The target is a putative outer membrane protein from Shewanella, possibly just one domain of it.

Target sequence: MKKLSIVALAVLSLTASAYASAETDRVGAYVGGQIGAFSADVEGDSESGQSYGAYGGYNFNEWFGLEGTIYLTNDFVDNEYASVNAASFSVAPKFTLVLNDTFSLYGKIGLASVAVVTDTFIRDVDYQGFGLTVGAGVNAAVTDKLNIRLGYDFTSAELDSDDFGAQDIDMDLSNVTLGMHYQF

Starting minibinder sequence: DLEEFLEFIFGPNGALPILFDFQEMMQKVLIKFMRKRRKNHHHHEHDVEDFLEIYAEEFPKFLEKVEKRSQ

All structures here are computed, and the effect of each change is inferred from the modelled interface, not measured.

The predicted binding call for Phe8Trp + Ile31Met + Arg35Gln is a loss against the starting design, our first template. Binder position 8 makes no lasting contact either way, and Met31 keeps the isoleucine's contacts with target Ala115 and Gln128, adding Asp126. The likeliest cost is charge: Arg35 forms salt bridges with target Asp126 and Asp162, whereas neutral glutamine only hydrogen-bonds to Asp126.

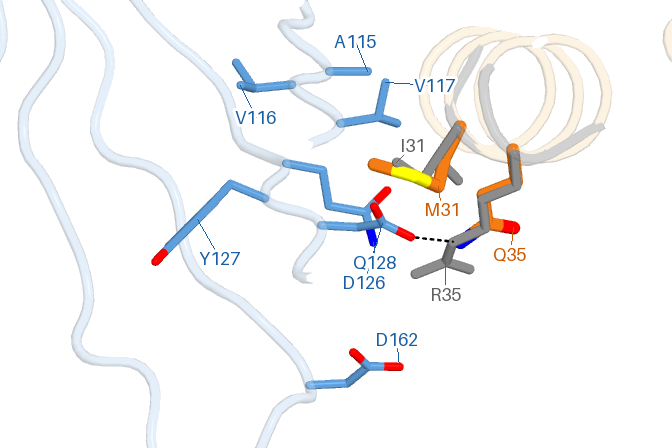
Ile31Met and Arg35Gln near target Ala115, Asp126, Gln128 and Asp162, with old side chains gray, new ones orange and target residues blue. These views use one predicted model apiece and draw its polar contacts as dashes; only those that persist from model to model count as bonds in the text.

For Gln27Asn + Leu30Met + Phe33Leu, the computed call is better. All lie in the binder's second helix. The shorter Asn27 trades contact with target Gly129 and Phe130 for Gln128, but keeps its hydrogen bond to the Gly129 backbone and adds one to the Val114 backbone. Flexible Met30 retains the leucine's contacts with target Ile70, Ala87, Ser88, Phe89 and Ser113 and also reaches Ala115. Leu33 covers target Leu72, as phenylalanine did. Farther along, binder Arg38 lets go of target Thr118 and Asp124. The credit cannot be divided, and the whole variant becomes the template.

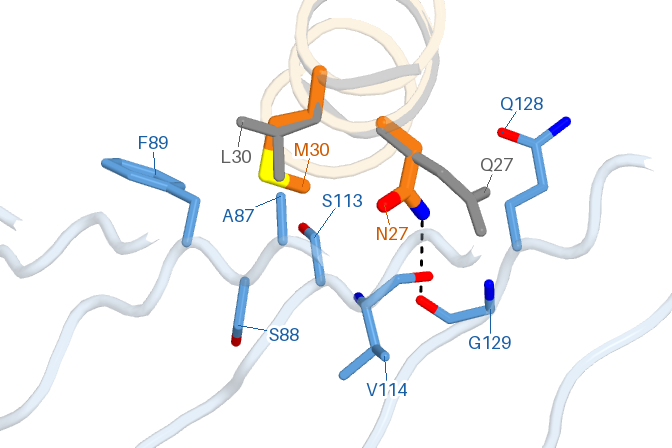
Leu30Met and Gln27Asn near target Phe89, Ser113, Val114 and Gly129, with the old binder overlaid on the new pose.

Applied to this template, Leu19Phe + Asn27His + Arg35Tyr is predicted to be highly detrimental to binding. The variant has no reliable placement, so we can only ask what it gives up. Leu19 lies against target Val91 and Leu111, Asn27 bonds to the target backbone, and Arg35 now pairs with target Asp119, Asp124 and Asp126. Rings may fit these sites poorly, and tyrosine brings no positive charge.

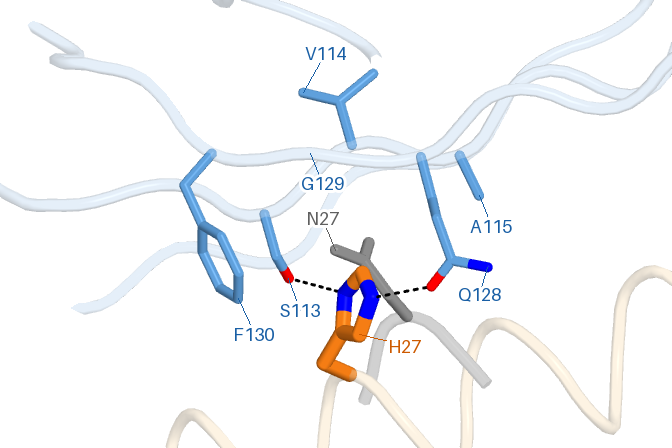
Asn27His beside target Ser113, Val114, Gln128 and Gly129.

The Leu16Met + Phe20Tyr + Glu24Gln variant's predicted affinity is about maintained. Met16 grazes target Leu111, Tyr20 keeps target Phe130 but loses Leu111, and Gln24 settles more firmly against Phe130. Binder Gln23 meanwhile loses its side-chain hold on target Ser113. Small gains and losses may cancel, and the template stays.

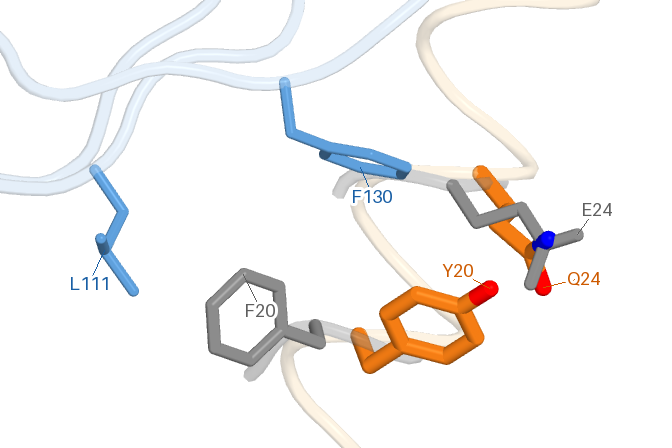
Phe20Tyr and Glu24Gln beside target Leu111 and Phe130.

The predicted binding call for Phe20Ile + Arg35His + Arg38Tyr is a large loss, with no dependable pose. In the template, Arg38 forms salt bridges with target Asp75 and Asp119 and hydrogen-bonds to Asn85. Tyrosine and mostly neutral histidine are probably poor substitutes for arginines facing so acidic a patch. Removing the Phe20 ring from target Leu111 and Phe130 may add to the cost.

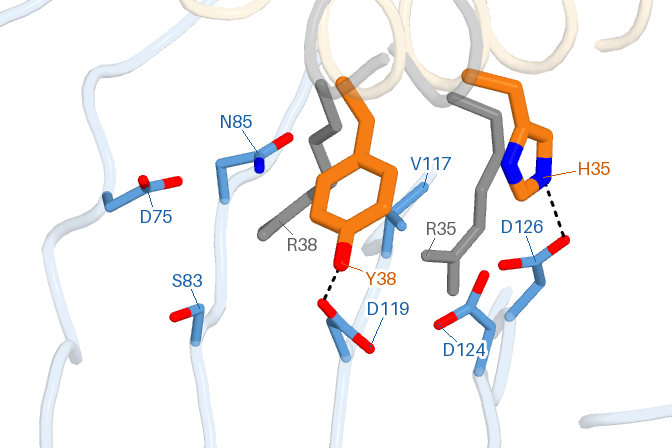
Arg35His and Arg38Tyr among target Asp75, Asn85, Asp119, Asp124 and Asp126.

For Gln23Leu, the computed call is better. Binder Gln23 sits between target Phe89 and Phe130, hydrogen-bonding to Ser113 and the Leu111 backbone. Leucine gives up those side-chain bonds, keeps the main-chain bond to Ser113 and adds contact with Ala112. A nonpolar side chain apparently suits this aromatic setting better, since burying an amide means stripping away its water. Leu23 joins the template.

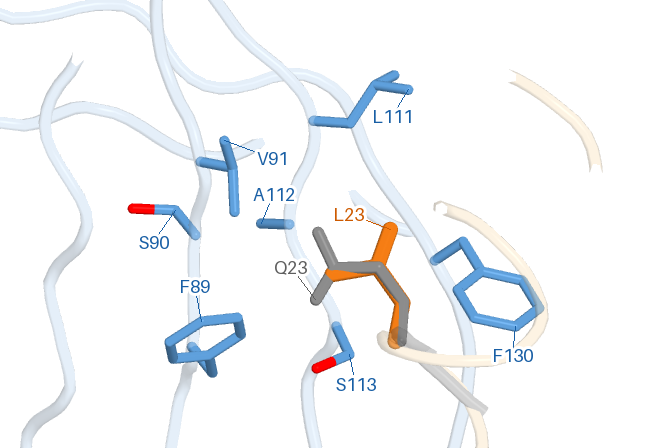
Gln23Leu among target Phe89, Ala112, Ser113 and Phe130.

Arg37Lys + Arg38Gln + Phe51Asn is predicted to be very harmful to binding, and the complex is no longer well defined. Lysine keeps the charge of Arg37 but may miss its hydrogen bond to target Tyr52. Glutamine cannot reproduce the Arg38 salt bridges, and asparagine puts a polar group where Phe51, in the binder's third helix, covers target Ile70. Any of these could contribute.

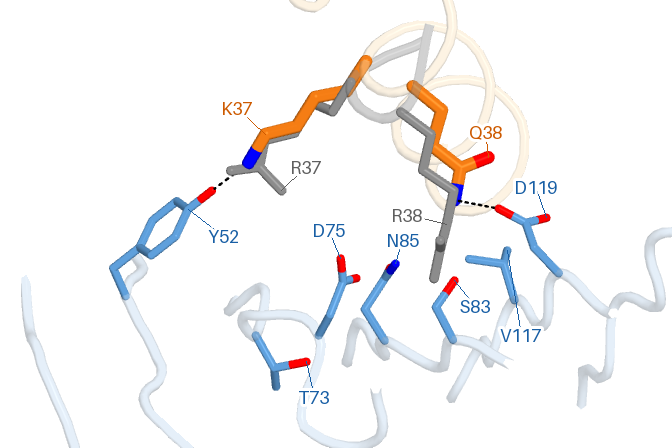
Arg38Gln and Arg37Lys near target Tyr52, Asp75, Asn85 and Asp119.

The Asn27Val + Leu33Phe + Asp47Glu variant's predicted affinity decreases. Val27 touches target Ala115 and Gln128 but has no amide to bond with the backbone of Val114 and Gly129. Phe33 only brushes target Leu72, and Glu47 loses the aspartate's hydrogen bond to target Tyr52. Binder His42 and His44 also release target Asp75 and Tyr52, so the damage may be spread across the interface.

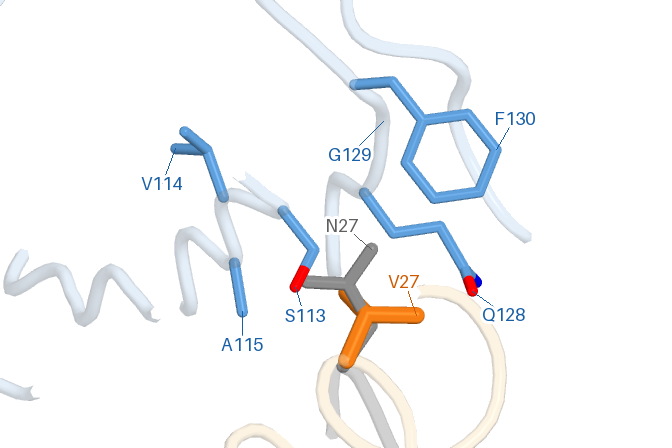
Asn27Val beside target Val114, Ala115, Gln128 and Gly129.

The predicted binding call for Phe20Met is essentially no change. Methionine keeps target Phe130 and loses Leu111, which binder Leu23 picks up. Position 20 therefore seems not to require a ring, though the template retains phenylalanine.

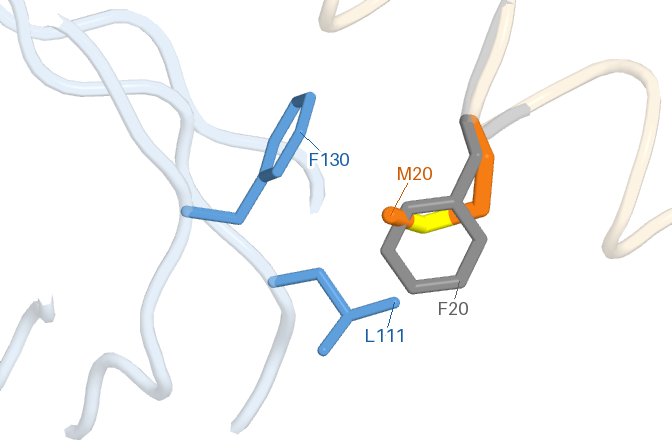
Phe20Met beside target Leu111 and Phe130.

For Phe20Ala + Glu24Asp + Arg35Glu, the computed call is much worse, without a trustworthy pose. Alanine removes most of the side chain covering target Leu111 and Phe130, while Glu24 has little contact to lose. The main suspect is Glu35, whose negative charge would face target Asp119, Asp124 and Asp126, turning attraction into repulsion.

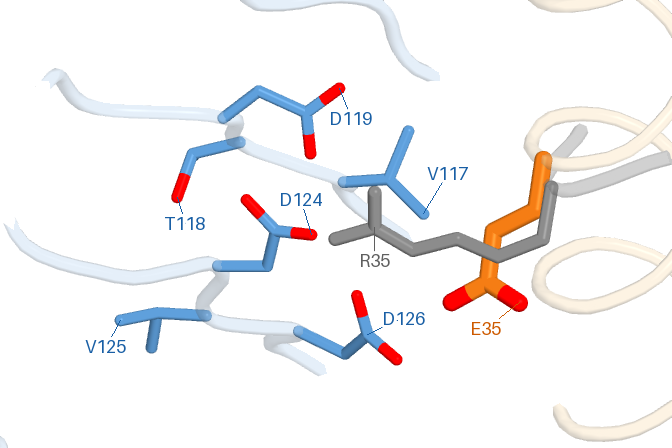
Arg35Glu near target Asp119, Asp124 and Asp126, with the variant overlaid on the template's pose.

Applied alone, Leu33Pro is predicted to be severely detrimental to binding, leaving the binder's position unresolved. Leu33 contacts only target Leu72, but it lies within the main binding helix. Proline lacks the backbone NH that a helix needs, so it probably disturbs the neighbouring contact residues as well.

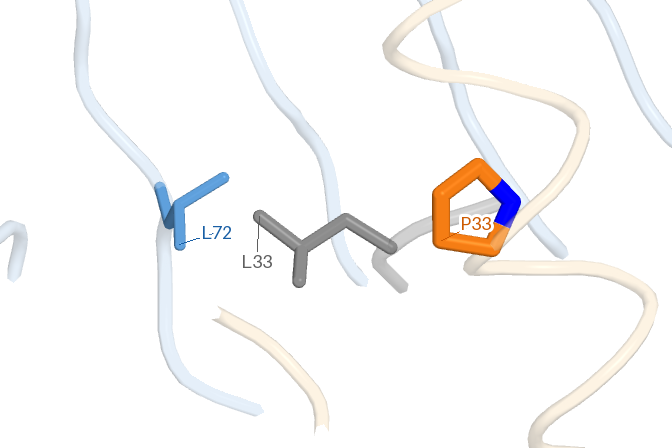
Leu33Pro beside target Leu72.

The Asn27Leu + Met34Leu + Arg38Gln variant's predicted affinity falls sharply. Leu27 touches more of the target than asparagine does, but loses the hydrogen bonds to its backbone. Leu34 meets the same target residues as methionine: Asn85, Ala86, Ala87, Ala115 and Val117. Gln38 loses the salt bridges to target Asp75 and Asp119 and only skims the surface. New hydrogen bonds from binder Arg35 and Arg37 do not rescue the variant, which suggests that the lost polar contacts matter more.

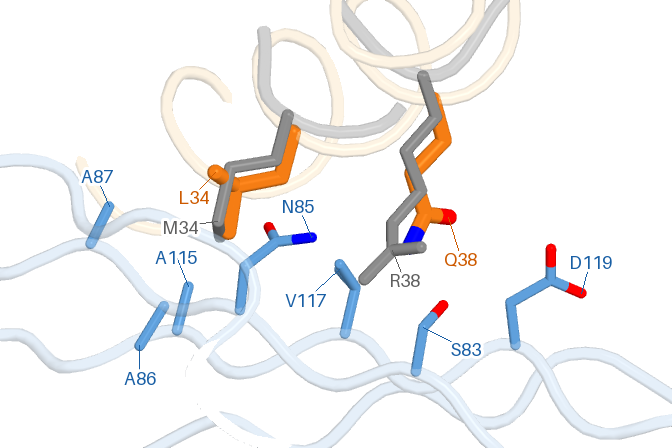
Met34Leu and Arg38Gln near target Asn85, Ala87, Val117 and Asp119.

The predicted binding call for Leu19Phe + Asn27Asp + Arg37Gly is a heavy loss, and no clear pose emerges. Aspartate has asparagine's shape but cannot donate hydrogen bonds, which may matter against the backbone of target Val114 and Gly129. Glycine removes the Arg37 bond to target Tyr52 and tends to loosen helices, while Phe19 may crowd target Val91.

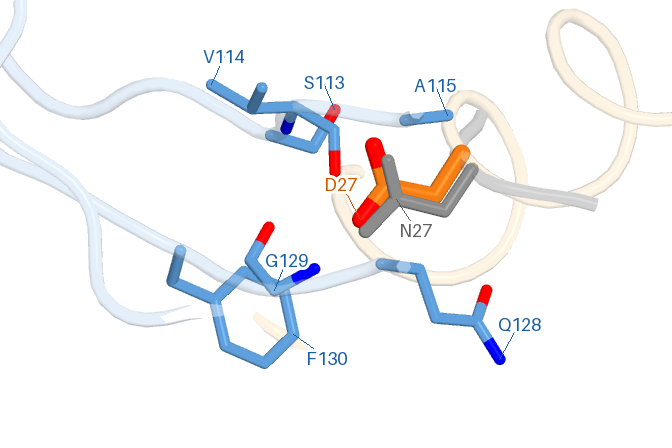
Asn27Asp near target Val114 and Gly129, with the variant overlaid on the template's pose.

For Ala15Leu + Pro17Ala + Phe22Tyr, the computed call is better. Binder positions 15 and 17 have no lasting target contact before or after, and Tyr22 rests on target Phe89 just as phenylalanine does. The contacts therefore do not explain the gain. Replacing proline may steady the early part of the second helix, but that is conjecture. These changes enter the template together.

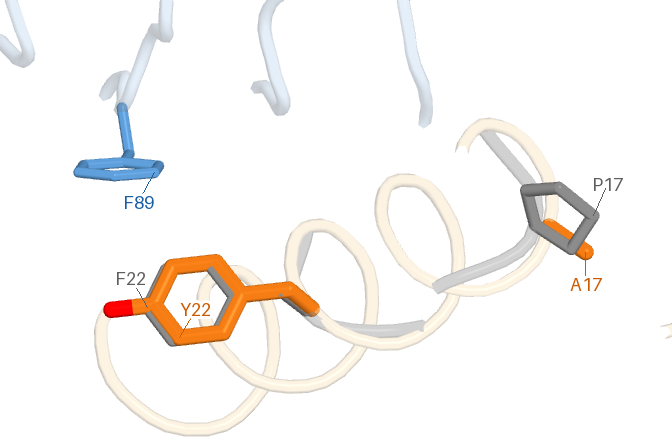
Phe22Tyr and Pro17Ala, shown with target Phe89.

Leu16Ala + Phe20Leu + Arg35Glu is predicted to be strongly detrimental to binding, with no credible placement. Leu16 only grazes target Leu111, and leucine at position 20 is at least still hydrophobic. The charge reversal at 35, facing the target's aspartates, is again the likeliest cause, though it is not isolated.

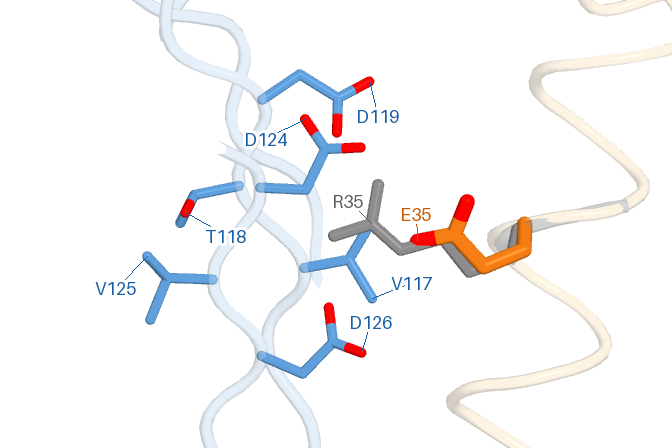
Arg35Glu near target Asp119, Asp124 and Asp126, with the variant superposed on the template's pose.

The Leu16Phe + Leu23Phe + Met30Ile variant's predicted affinity drops steeply, and its pose is uncertain. Phe23 may be too bulky for the space leucine fills between target Phe89 and Phe130. Isoleucine, branched close to the backbone, may not follow Met30 across the surface from target Ile70 to Ala115. Position 16 is peripheral. Every change keeps a hydrophobic side chain, so shape is the probable issue.

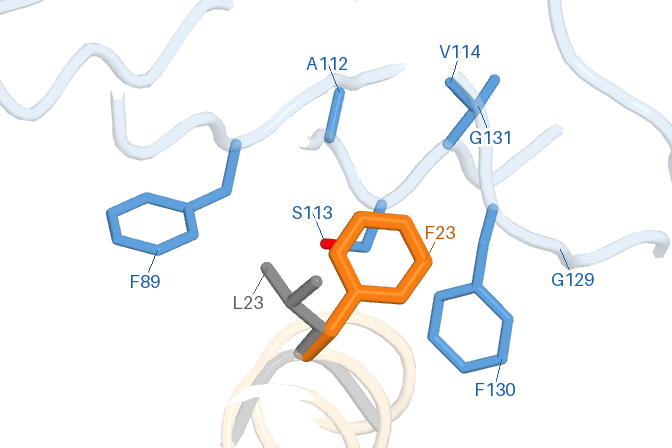
Leu23Phe among target Phe89, Ala112, Ser113 and Phe130, with the variant overlaid on the template's pose.

The predicted binding call for Met26Val + Arg35Pro + Phe51Tyr is a major loss, without a settled pose. Valine may fall short of target Phe89, which Met26 contacts, and Tyr51 adds a hydroxyl near target Ile70. Pro35 is the most suspect, because it both removes the salt bridges and interrupts the helix.

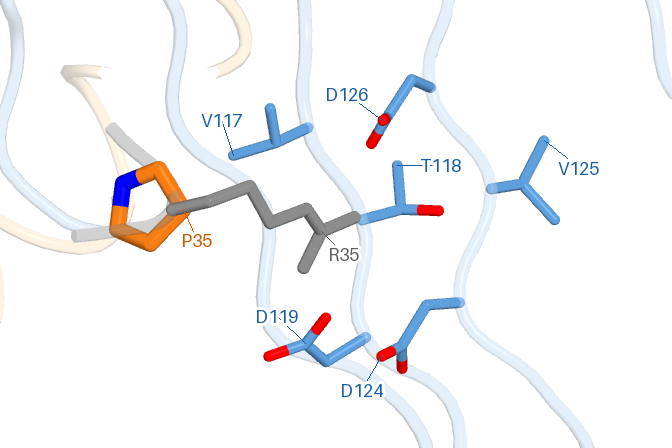
Arg35Pro near target Val117, Asp119, Asp124 and Asp126, with the variant overlaid on the template's pose.

For Arg35Tyr, the computed call is much worse, and the binder again has no reliable placement. Here position 35 is tested alone. Arginine lies along target Val117, hydrogen-bonds to the Thr118 backbone and pairs with Asp119, Asp124 and Asp126. A rigid, neutral ring evidently cannot stand in for it. This change could by itself account for the earlier Leu19Phe + Asn27His + Arg35Tyr result.

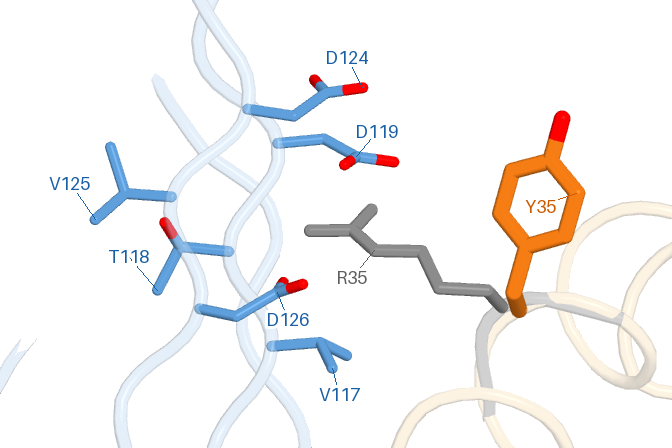
Arg35Tyr near target Thr118, Asp119, Asp124 and Asp126, with the variant overlaid on the template's pose.

The best design overall carries Ala15Leu + Pro17Ala + Phe22Tyr + Gln23Leu + Gln27Asn + Leu30Met + Phe33Leu. It is predicted to bind far better than the starting design, with a confidently modelled interface.

Final sequence: DLEEFLEFIFGPNGLLAILFDYLEMMNKVMIKLMRKRRKNHHHHEHDVEDFLEIYAEEFPKFLEKVEKRSQ

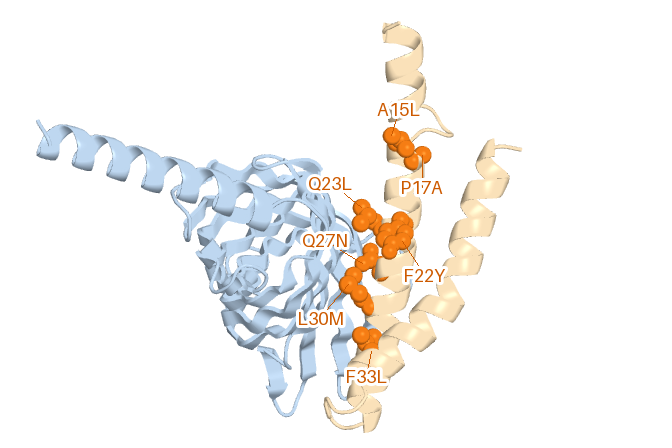
The whole final complex, with the target pale blue, the binder pale orange and side chains that differ from the start as orange spheres.

Against this target, the predictions favor an unbroken helix lying across its strands, largely hydrophobic at one end and positively charged at the other. Binder positions 19, 20, 22, 23 and 26 cover target Phe89, Val91, Leu111 and Phe130. Leucine is preferred to glutamine at 23, while 20 accepts phenylalanine or methionine. In the middle, Met30, Ile31, Leu33 and Met34, helped by Phe51, provide nonpolar cover for target Ile70, Leu72, Ala87, Ala115 and Val117. Among them, a small amide at 27 appears well suited to bonding with the target backbone, although it is never tested alone.

At the charged end, the predictions favor arginine at 35 and 38, facing target Asp75, Asp119, Asp124 and Asp126. Every variant replacing either one fares worse, with the most direct evidence at 35. The predictions argue against neutral or acidic side chains at those positions, against proline within the contacting stretch of the helix and, more tentatively, against extra bulk at 23 or a nonpolar or acidic residue at 27.